The site on 5-formyltetrahydrofolate cyclo-ligase from Persicobacteraceae posed a mixed chemical problem: its hydrophobic side chains lay among acidic and basic ones, so a binder had to cover nonpolar surface without stranding the charges beside it. The starting point was a helical minibinder of 63 residues. Nothing was measured, and every structure and outcome described here came from computational prediction.

Target sequence: MLKPDLRKHFLNRRKLTDDSVIEKQSLDVRDRFAEEFGKLEFETVHCFLPILKHKEINTWPLIDFFSEKTVVVSKSDFKTHEMHSFVLEKNTPLEENRWGIPEPVNARPIHEHKIDLVLIPLLTFDKLGYRVGYGKGFYDRFLQRCRPDVLKVGLSLEAPVEKISDTHEHDQKLDYCITPDKVWSFV

Starting binder sequence: MKEMVRVLERYIRKQGNVPDSFYEVLEELKGARNEREAKEIFKKYDFSLLFFLVLLEVMRENR

The predicted pose of the binder on its target:
Amino acid sequence: MLKPDLRKHFLNRRKLTDDSVIEKQSLDVRDRFAEEFGKLEFETVHCFLPILKHKEINTWPLIDFFSEKTVVVSKSDFKTHEMHSFVLEKNTPLEENRWGIPEPVNARPIHEHKIDLVLIPLLTFDKLGYRVGYGKGFYDRFLQRCRPDVLKVGLSLEAPVEKISDTHEHDQKLDYCITPDKVWSFV
Amino acid sequence: MKEMVRVLERYIRKQGNVPDSFYEVLEELKGARNEREAKEIFKKYDFSLLFFLVLLEVMRENR
């Protein structure tokens, strides 16, 4: 299937999913991350903030799991499709922008070369490690500014599709993707 | 050490477009005698996360 068809299909599936299922599966994803990566020595993790009314994975259990790490979040510029990185501290205020996306307020900026691991949002992924996002290339552009060895870990509440047909030269592959029942490796 | 070399070689091929330093690490890794020497090679290139990725995958394949 092509990316536009996959976006439409998986956005529709999200609308039909009960919030209680999303919350349980989000905890399962936290548990899979802890089991697989909990002993890995990294200090700085980039994690997206959830838009819960949009039926997204709830990343707050993972953010709580990272209590001893530096947690990095983004503000997005929808004109340039760039993301700017900020440290999320206990007392960092969050405000929704006009698209309903939570963003840090008065937060300390951080250089992307400090980031060891990026948790990557997606609508779906394939068995080769490619993903379908919202179609604006935010994460592919963001990852180009990270260190070459940054760990790329997708989060998905659904199993992968077999193959995304219209992948492009500049699409960044995931290293791993976490579903509620297991960790998928593309290494 | 052969397992780490195999995993890194595979990762580079699957990525398809990596900096030349990945190939330099691969060649040095072929001469490493133990995990400590391997870790020092990755650290020399500022690739400590790549070391952990390779090590993690070796451990996953041995399960």

Each design was made from, and compared with, the best sequence so far, termed the parent sequence.

Following R60T, the complex was predicted to be far less stable. In binder helix 4, Arg60 had formed a salt bridge with the target's Glu36 and a hydrogen bond to its Val183 backbone. The variant could not be placed reliably, probably because short, neutral threonine could replace neither interaction.

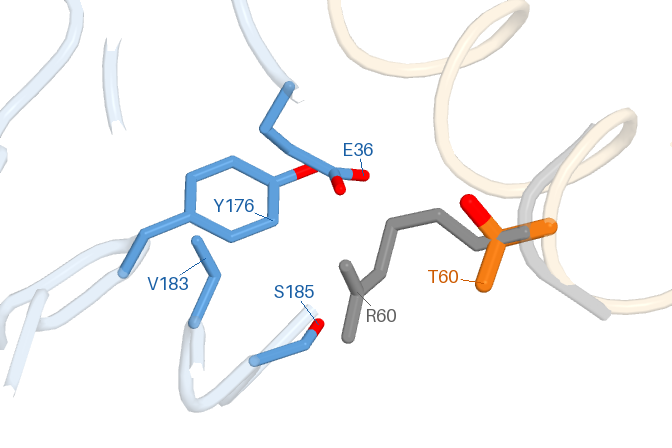
R60T overlaid on the parent pose near target Glu36, Tyr176, Val183 and Ser185, with the old side chain gray, the new one orange and target residues blue. The close-ups each come from a single predicted structure, whose polar contacts are dashed; a bond that most other predictions lack is treated as absent in the text.

The L50M variant was predicted to bind much more weakly. Leu50, in binder helix 4, had rested against the target's Asp149 and hydrogen-bonded to it through the backbone. Methionine gave no dependable binding geometry despite being similarly hydrophobic, suggesting that leucine's shape mattered.

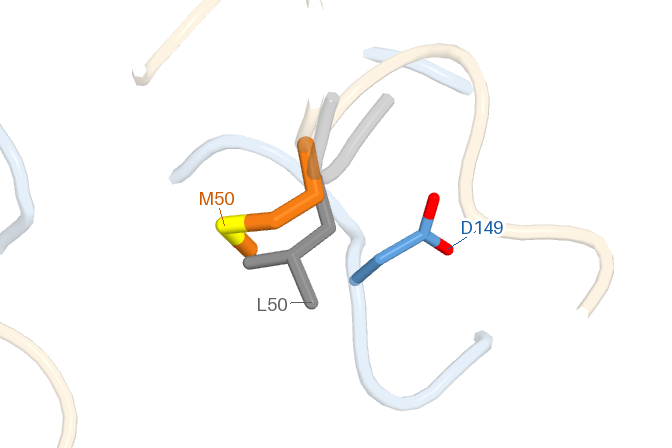
L50M beside target Asp149.

E3Q was evaluated next, and the predicted verdict was a gain. Position 3 of binder helix 1 made no persistent target contact as glutamate or glutamine. The mutation removed a negative charge, but the contacts did not explain the benefit. This design became the parent sequence.

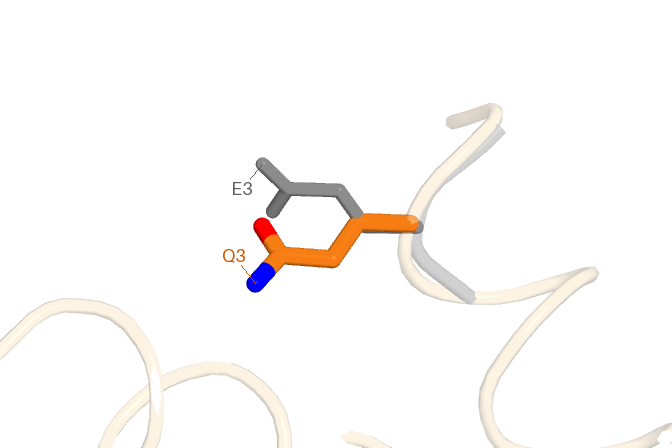
E3Q, with no target residue near enough to be drawn.

Following Y11A and L56R together, the modelled complex was far less stable. Tyr11 of binder helix 1 had hydrogen-bonded to the target's Asp175 and lain against it and Val187, while Leu56 of helix 4 had covered the target's Phe37 and Tyr176. No reliable pose emerged. Either removing the phenol or putting a charge against aromatic rings could have been responsible.

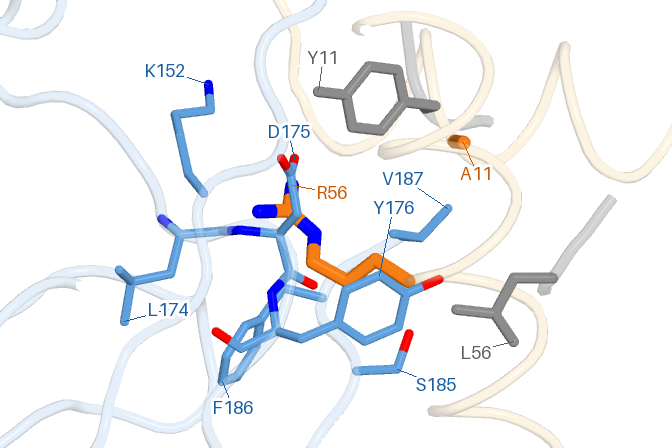
L56R and Y11A overlaid on the parent pose, with target residues including Asp175, Tyr176 and Val187.

The L49K variant was predicted to bind more tightly. Leu49, in binder helix 4, had touched the target's Asp116, Asp149 and Leu151. Lysine kept the backbone hydrogen bond to Asp149, lay against the target's Phe42 and both aspartates, and formed a salt bridge with Asp116. The binder's Ser48 also gained a backbone hydrogen bond to Asp149. Pairing with the acid apparently outweighed the like charge of the target's nearby Arg147, and the mutation was carried forward.

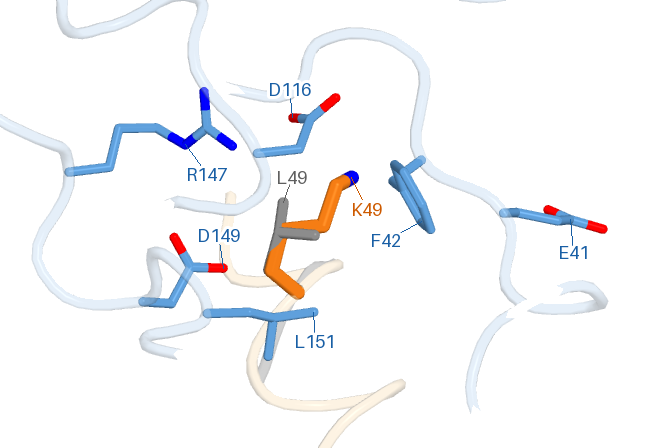
L49K among target residues including Phe42, Asp116, Arg147 and Asp149.

For L50F, the computed verdict was a large loss. The binder's Leu50 had supplied a backbone hydrogen bond to the target's Asp149, whereas the variant could not be positioned with certainty. Since methionine had fared similarly, leucine's branched shape may have helped hold this backbone in place.

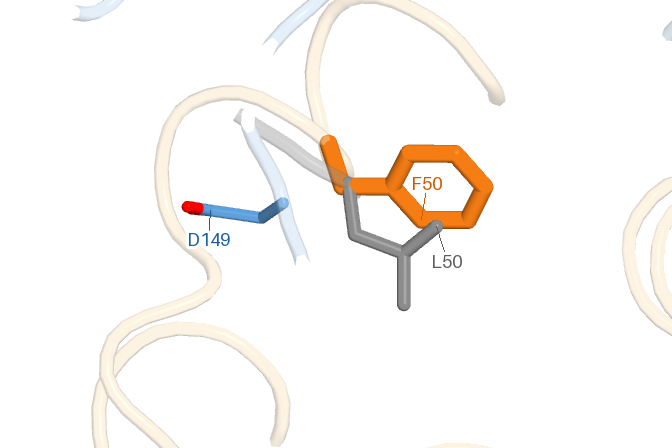
L50F beside target Asp149.

Following V7I and M59E together, the predicted complex was more stable. Position 7 of binder helix 1 only grazed the target's Val187, before and after, and position 59 of helix 4 made no lasting contact in either form. Nearby, the binder's Leu56 gained packing against the target's Glu36, and its Glu57 against Tyr176. The helix may have seated more closely, but neither mutation could be credited alone. Both entered the parent sequence.

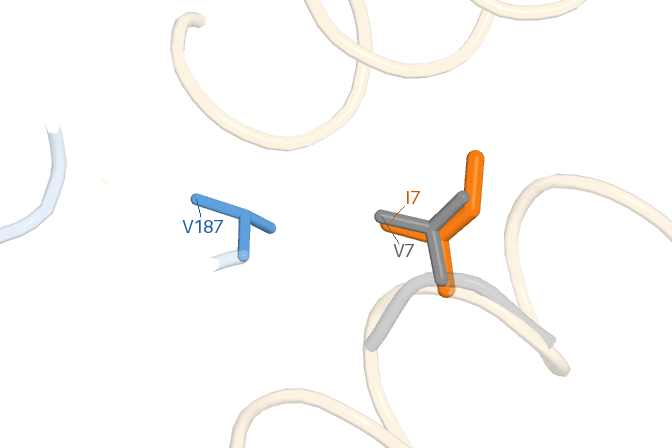
V7I beside target Val187.

The P19E variant was expected to bind more weakly. Glutamate, like the proline it replaced in this binder loop, lay against the target's Pro148. However, the binder's Tyr11 lost packing against the target's Asp175, and its Phe22 against Asp149. Proline's rigidity may have helped align the flanking helices.

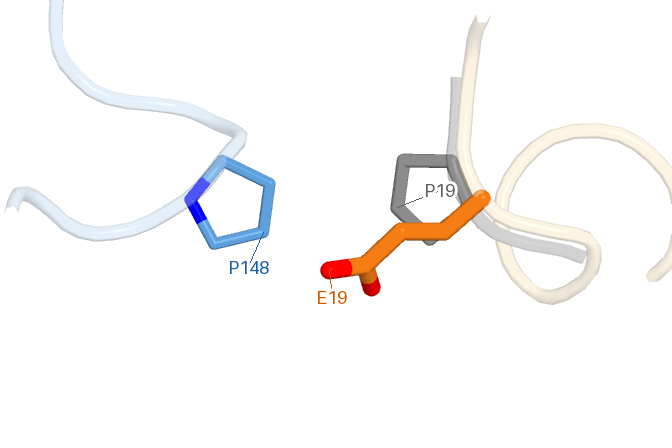
P19E beside target Pro148.

R10E and L56Y were evaluated together, and the predicted verdict was a large loss. In binder helix 1, Arg10 had hydrogen-bonded to the backbone of the target's Val187; glutamate made no stable contact, although the binder's Lys14 took up such a bond. Tyr56 remained on the target's Phe37 and Tyr176 and hydrogen-bonded to Glu36. Meanwhile, the binder's Arg60 lost its salt bridge and hydrogen bond, and its Phe22 left the target's Asp149. Charge reversal and crowding by tyrosine were both plausible causes.

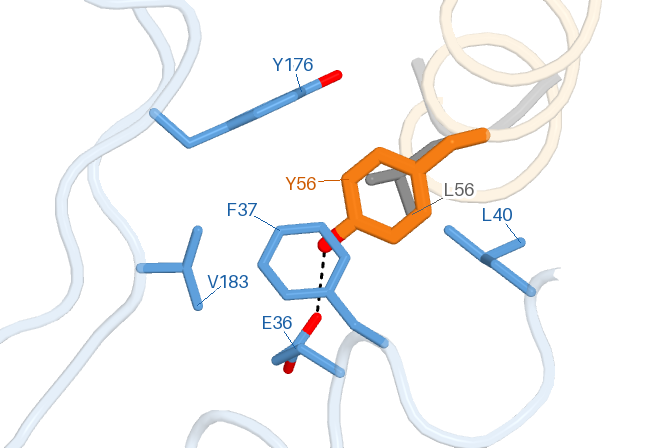
L56Y among target residues including Glu36, Phe37 and Tyr176.

Following L53E, the computed stability of the complex fell sharply. Leu53, in binder helix 4, had nestled among the target's Leu151, Asp175 and Val187. The variant had no credible pose, consistent with the cost of burying a carboxylate between hydrophobic groups and another acid.

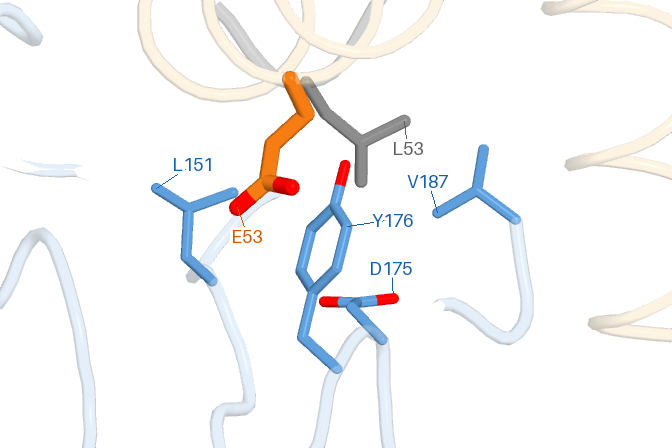
L53E overlaid on the parent pose near target Leu151, Asp175, Tyr176 and Val187.

The S48T variant was predicted to bind far less well. Ser48, at the start of binder helix 4, had made a backbone hydrogen bond to the target's Asp149, which threonine merely brushed. The binder's Leu53 gained contact with the target's Tyr176, but its Phe22 left Asp149 and its Leu56 left Glu36. The added methyl group may have shifted the helix.

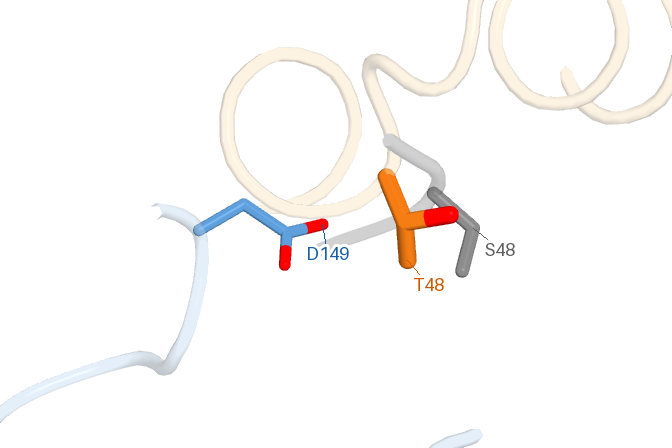
S48T beside target Asp149.

For K14F combined with E57W, the modelled verdict was a large loss. Lys14 of binder helix 1 had made a backbone hydrogen bond to the target's Lys173. Glu57 of helix 4 had hydrogen-bonded to the target's Tyr176 and Ser185 and lain against Val187. The variant's placement was uncertain. Bulky aromatics may have suited these polar contacts poorly, but their effects were not separated.

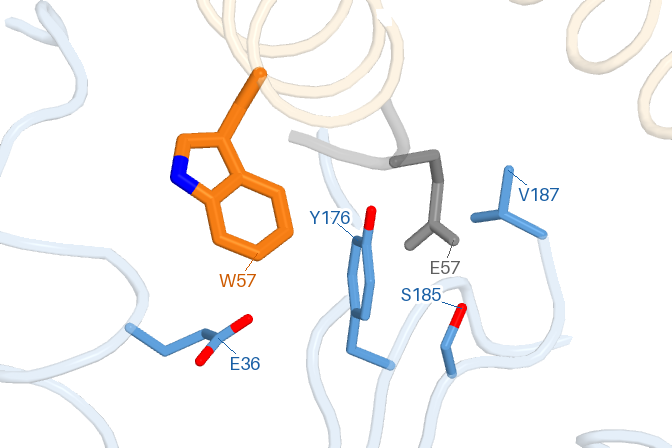
E57W overlaid on the parent pose near target Glu36, Tyr176, Ser185 and Val187.

Following S48A and L53A together, the complex was predicted to be much less stable. The binder's Ala48 lost the backbone hydrogen bond to the target's Asp149, as threonine had, suggesting that serine specifically supported this geometry. Ala53 reached only the target's Val187, giving up Leu151 and Asp175. The binder's Lys14, Phe22 and Phe47 also lost contacts. Either mutation could have loosened the interface.

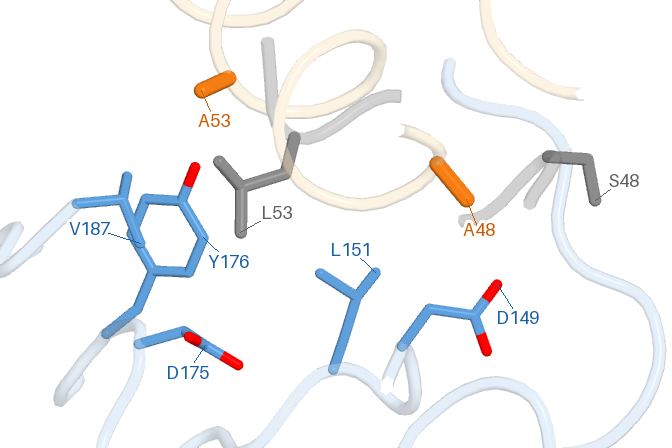
L53A and S48A with target Asp149, Leu151, Asp175, Tyr176 and Val187.

The L56H variant was predicted to bind about as well as the parent sequence. Histidine preserved this binder position's packing against the target's Glu36, Phe37 and Tyr176 and added a hydrogen bond to Glu36. That bond may have only offset the cost of burying a more polar group. Leucine was retained.

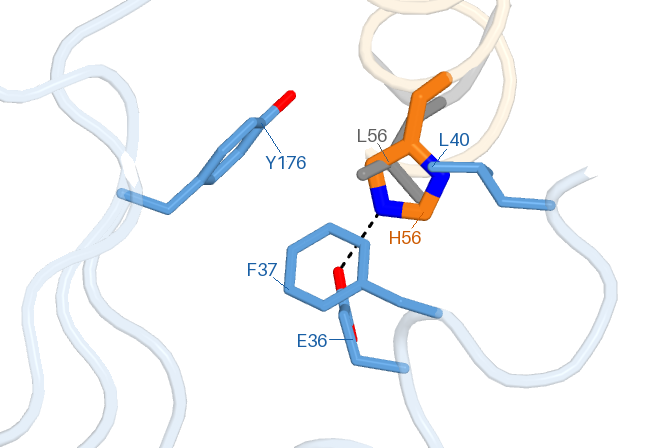
L56H among target Glu36, Phe37, Leu40 and Tyr176.

F22M was evaluated, and the predicted verdict was a large loss. Phe22, in binder helix 2, had rested on the target's Pro148 and Asp149, while methionine held no regular contact. The binder's Arg10 gained packing against the target's Val187, but its Tyr11 lost hold of Asp175 and its Lys49 left Leu151. A flat, rigid ring probably fitted the proline better than a flexible chain.

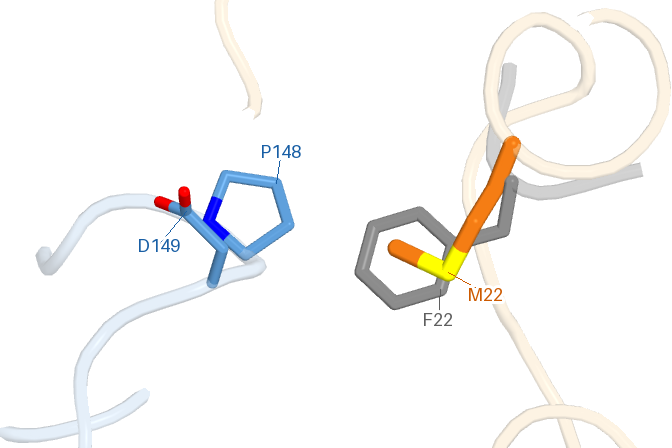
F22M beside target Pro148 and Asp149.

Following D46E, the modelled complex was about equally stable. Aspartate in this binder loop had only skimmed the target's Arg147 and Asp149, and glutamate skimmed Asp149 alone. Lengthening a peripheral acid apparently mattered little, and the mutation was not kept.

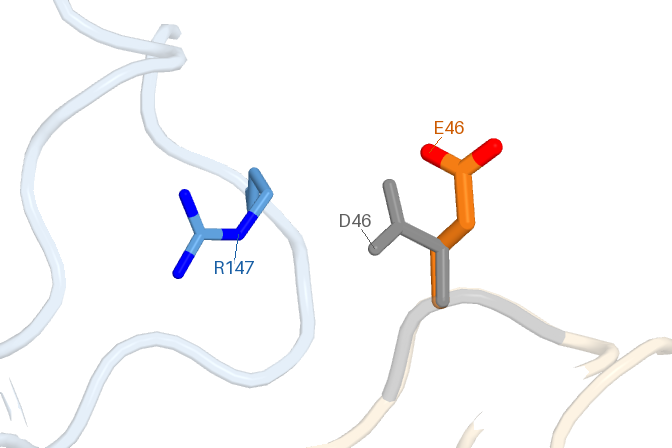
D46E beside target Arg147.

The best design carried E3Q, V7I, L49K and M59E. It was predicted to bind far better than the starting sequence, and its interface was modelled with confidence.

Final binder sequence: MKQMVRILERYIRKQGNVPDSFYEVLEELKGARNEREAKEIFKKYDFSKLFFLVLLEVERENR

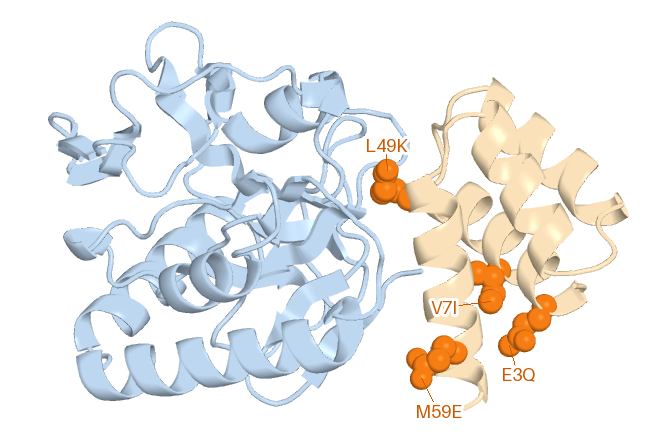
The final complex, with the target pale blue, the binder pale orange and side chains that differ from the start shown as orange spheres.

Overall, the predictions favored a binder whose helix 4 combined hydrophobic packing with paired charges. Leu53 filled the patch at the target's Leu151 and Val187, and leucine or histidine at binder position 56 covered the target's Phe37 and Tyr176. Long, basic side chains suited the target's acids, with Lys49 at Asp116 and Arg60 at Glu36. Binder Ser48 and Leu50 supported backbone hydrogen bonds to the target's Asp149, while binder Pro19 and Phe22 covered its Pro148. The binder's Arg10, Tyr11, Lys14 and Glu57 supplied further hydrogen bonds, although they were changed only in paired mutations.

The predictions disfavored an acid at binder position 53, a short neutral residue at 60, and loss of the ring at 19 or 22. Even conservative replacements at 48 and 50 were modelled as costly, so these were positions to leave unchanged.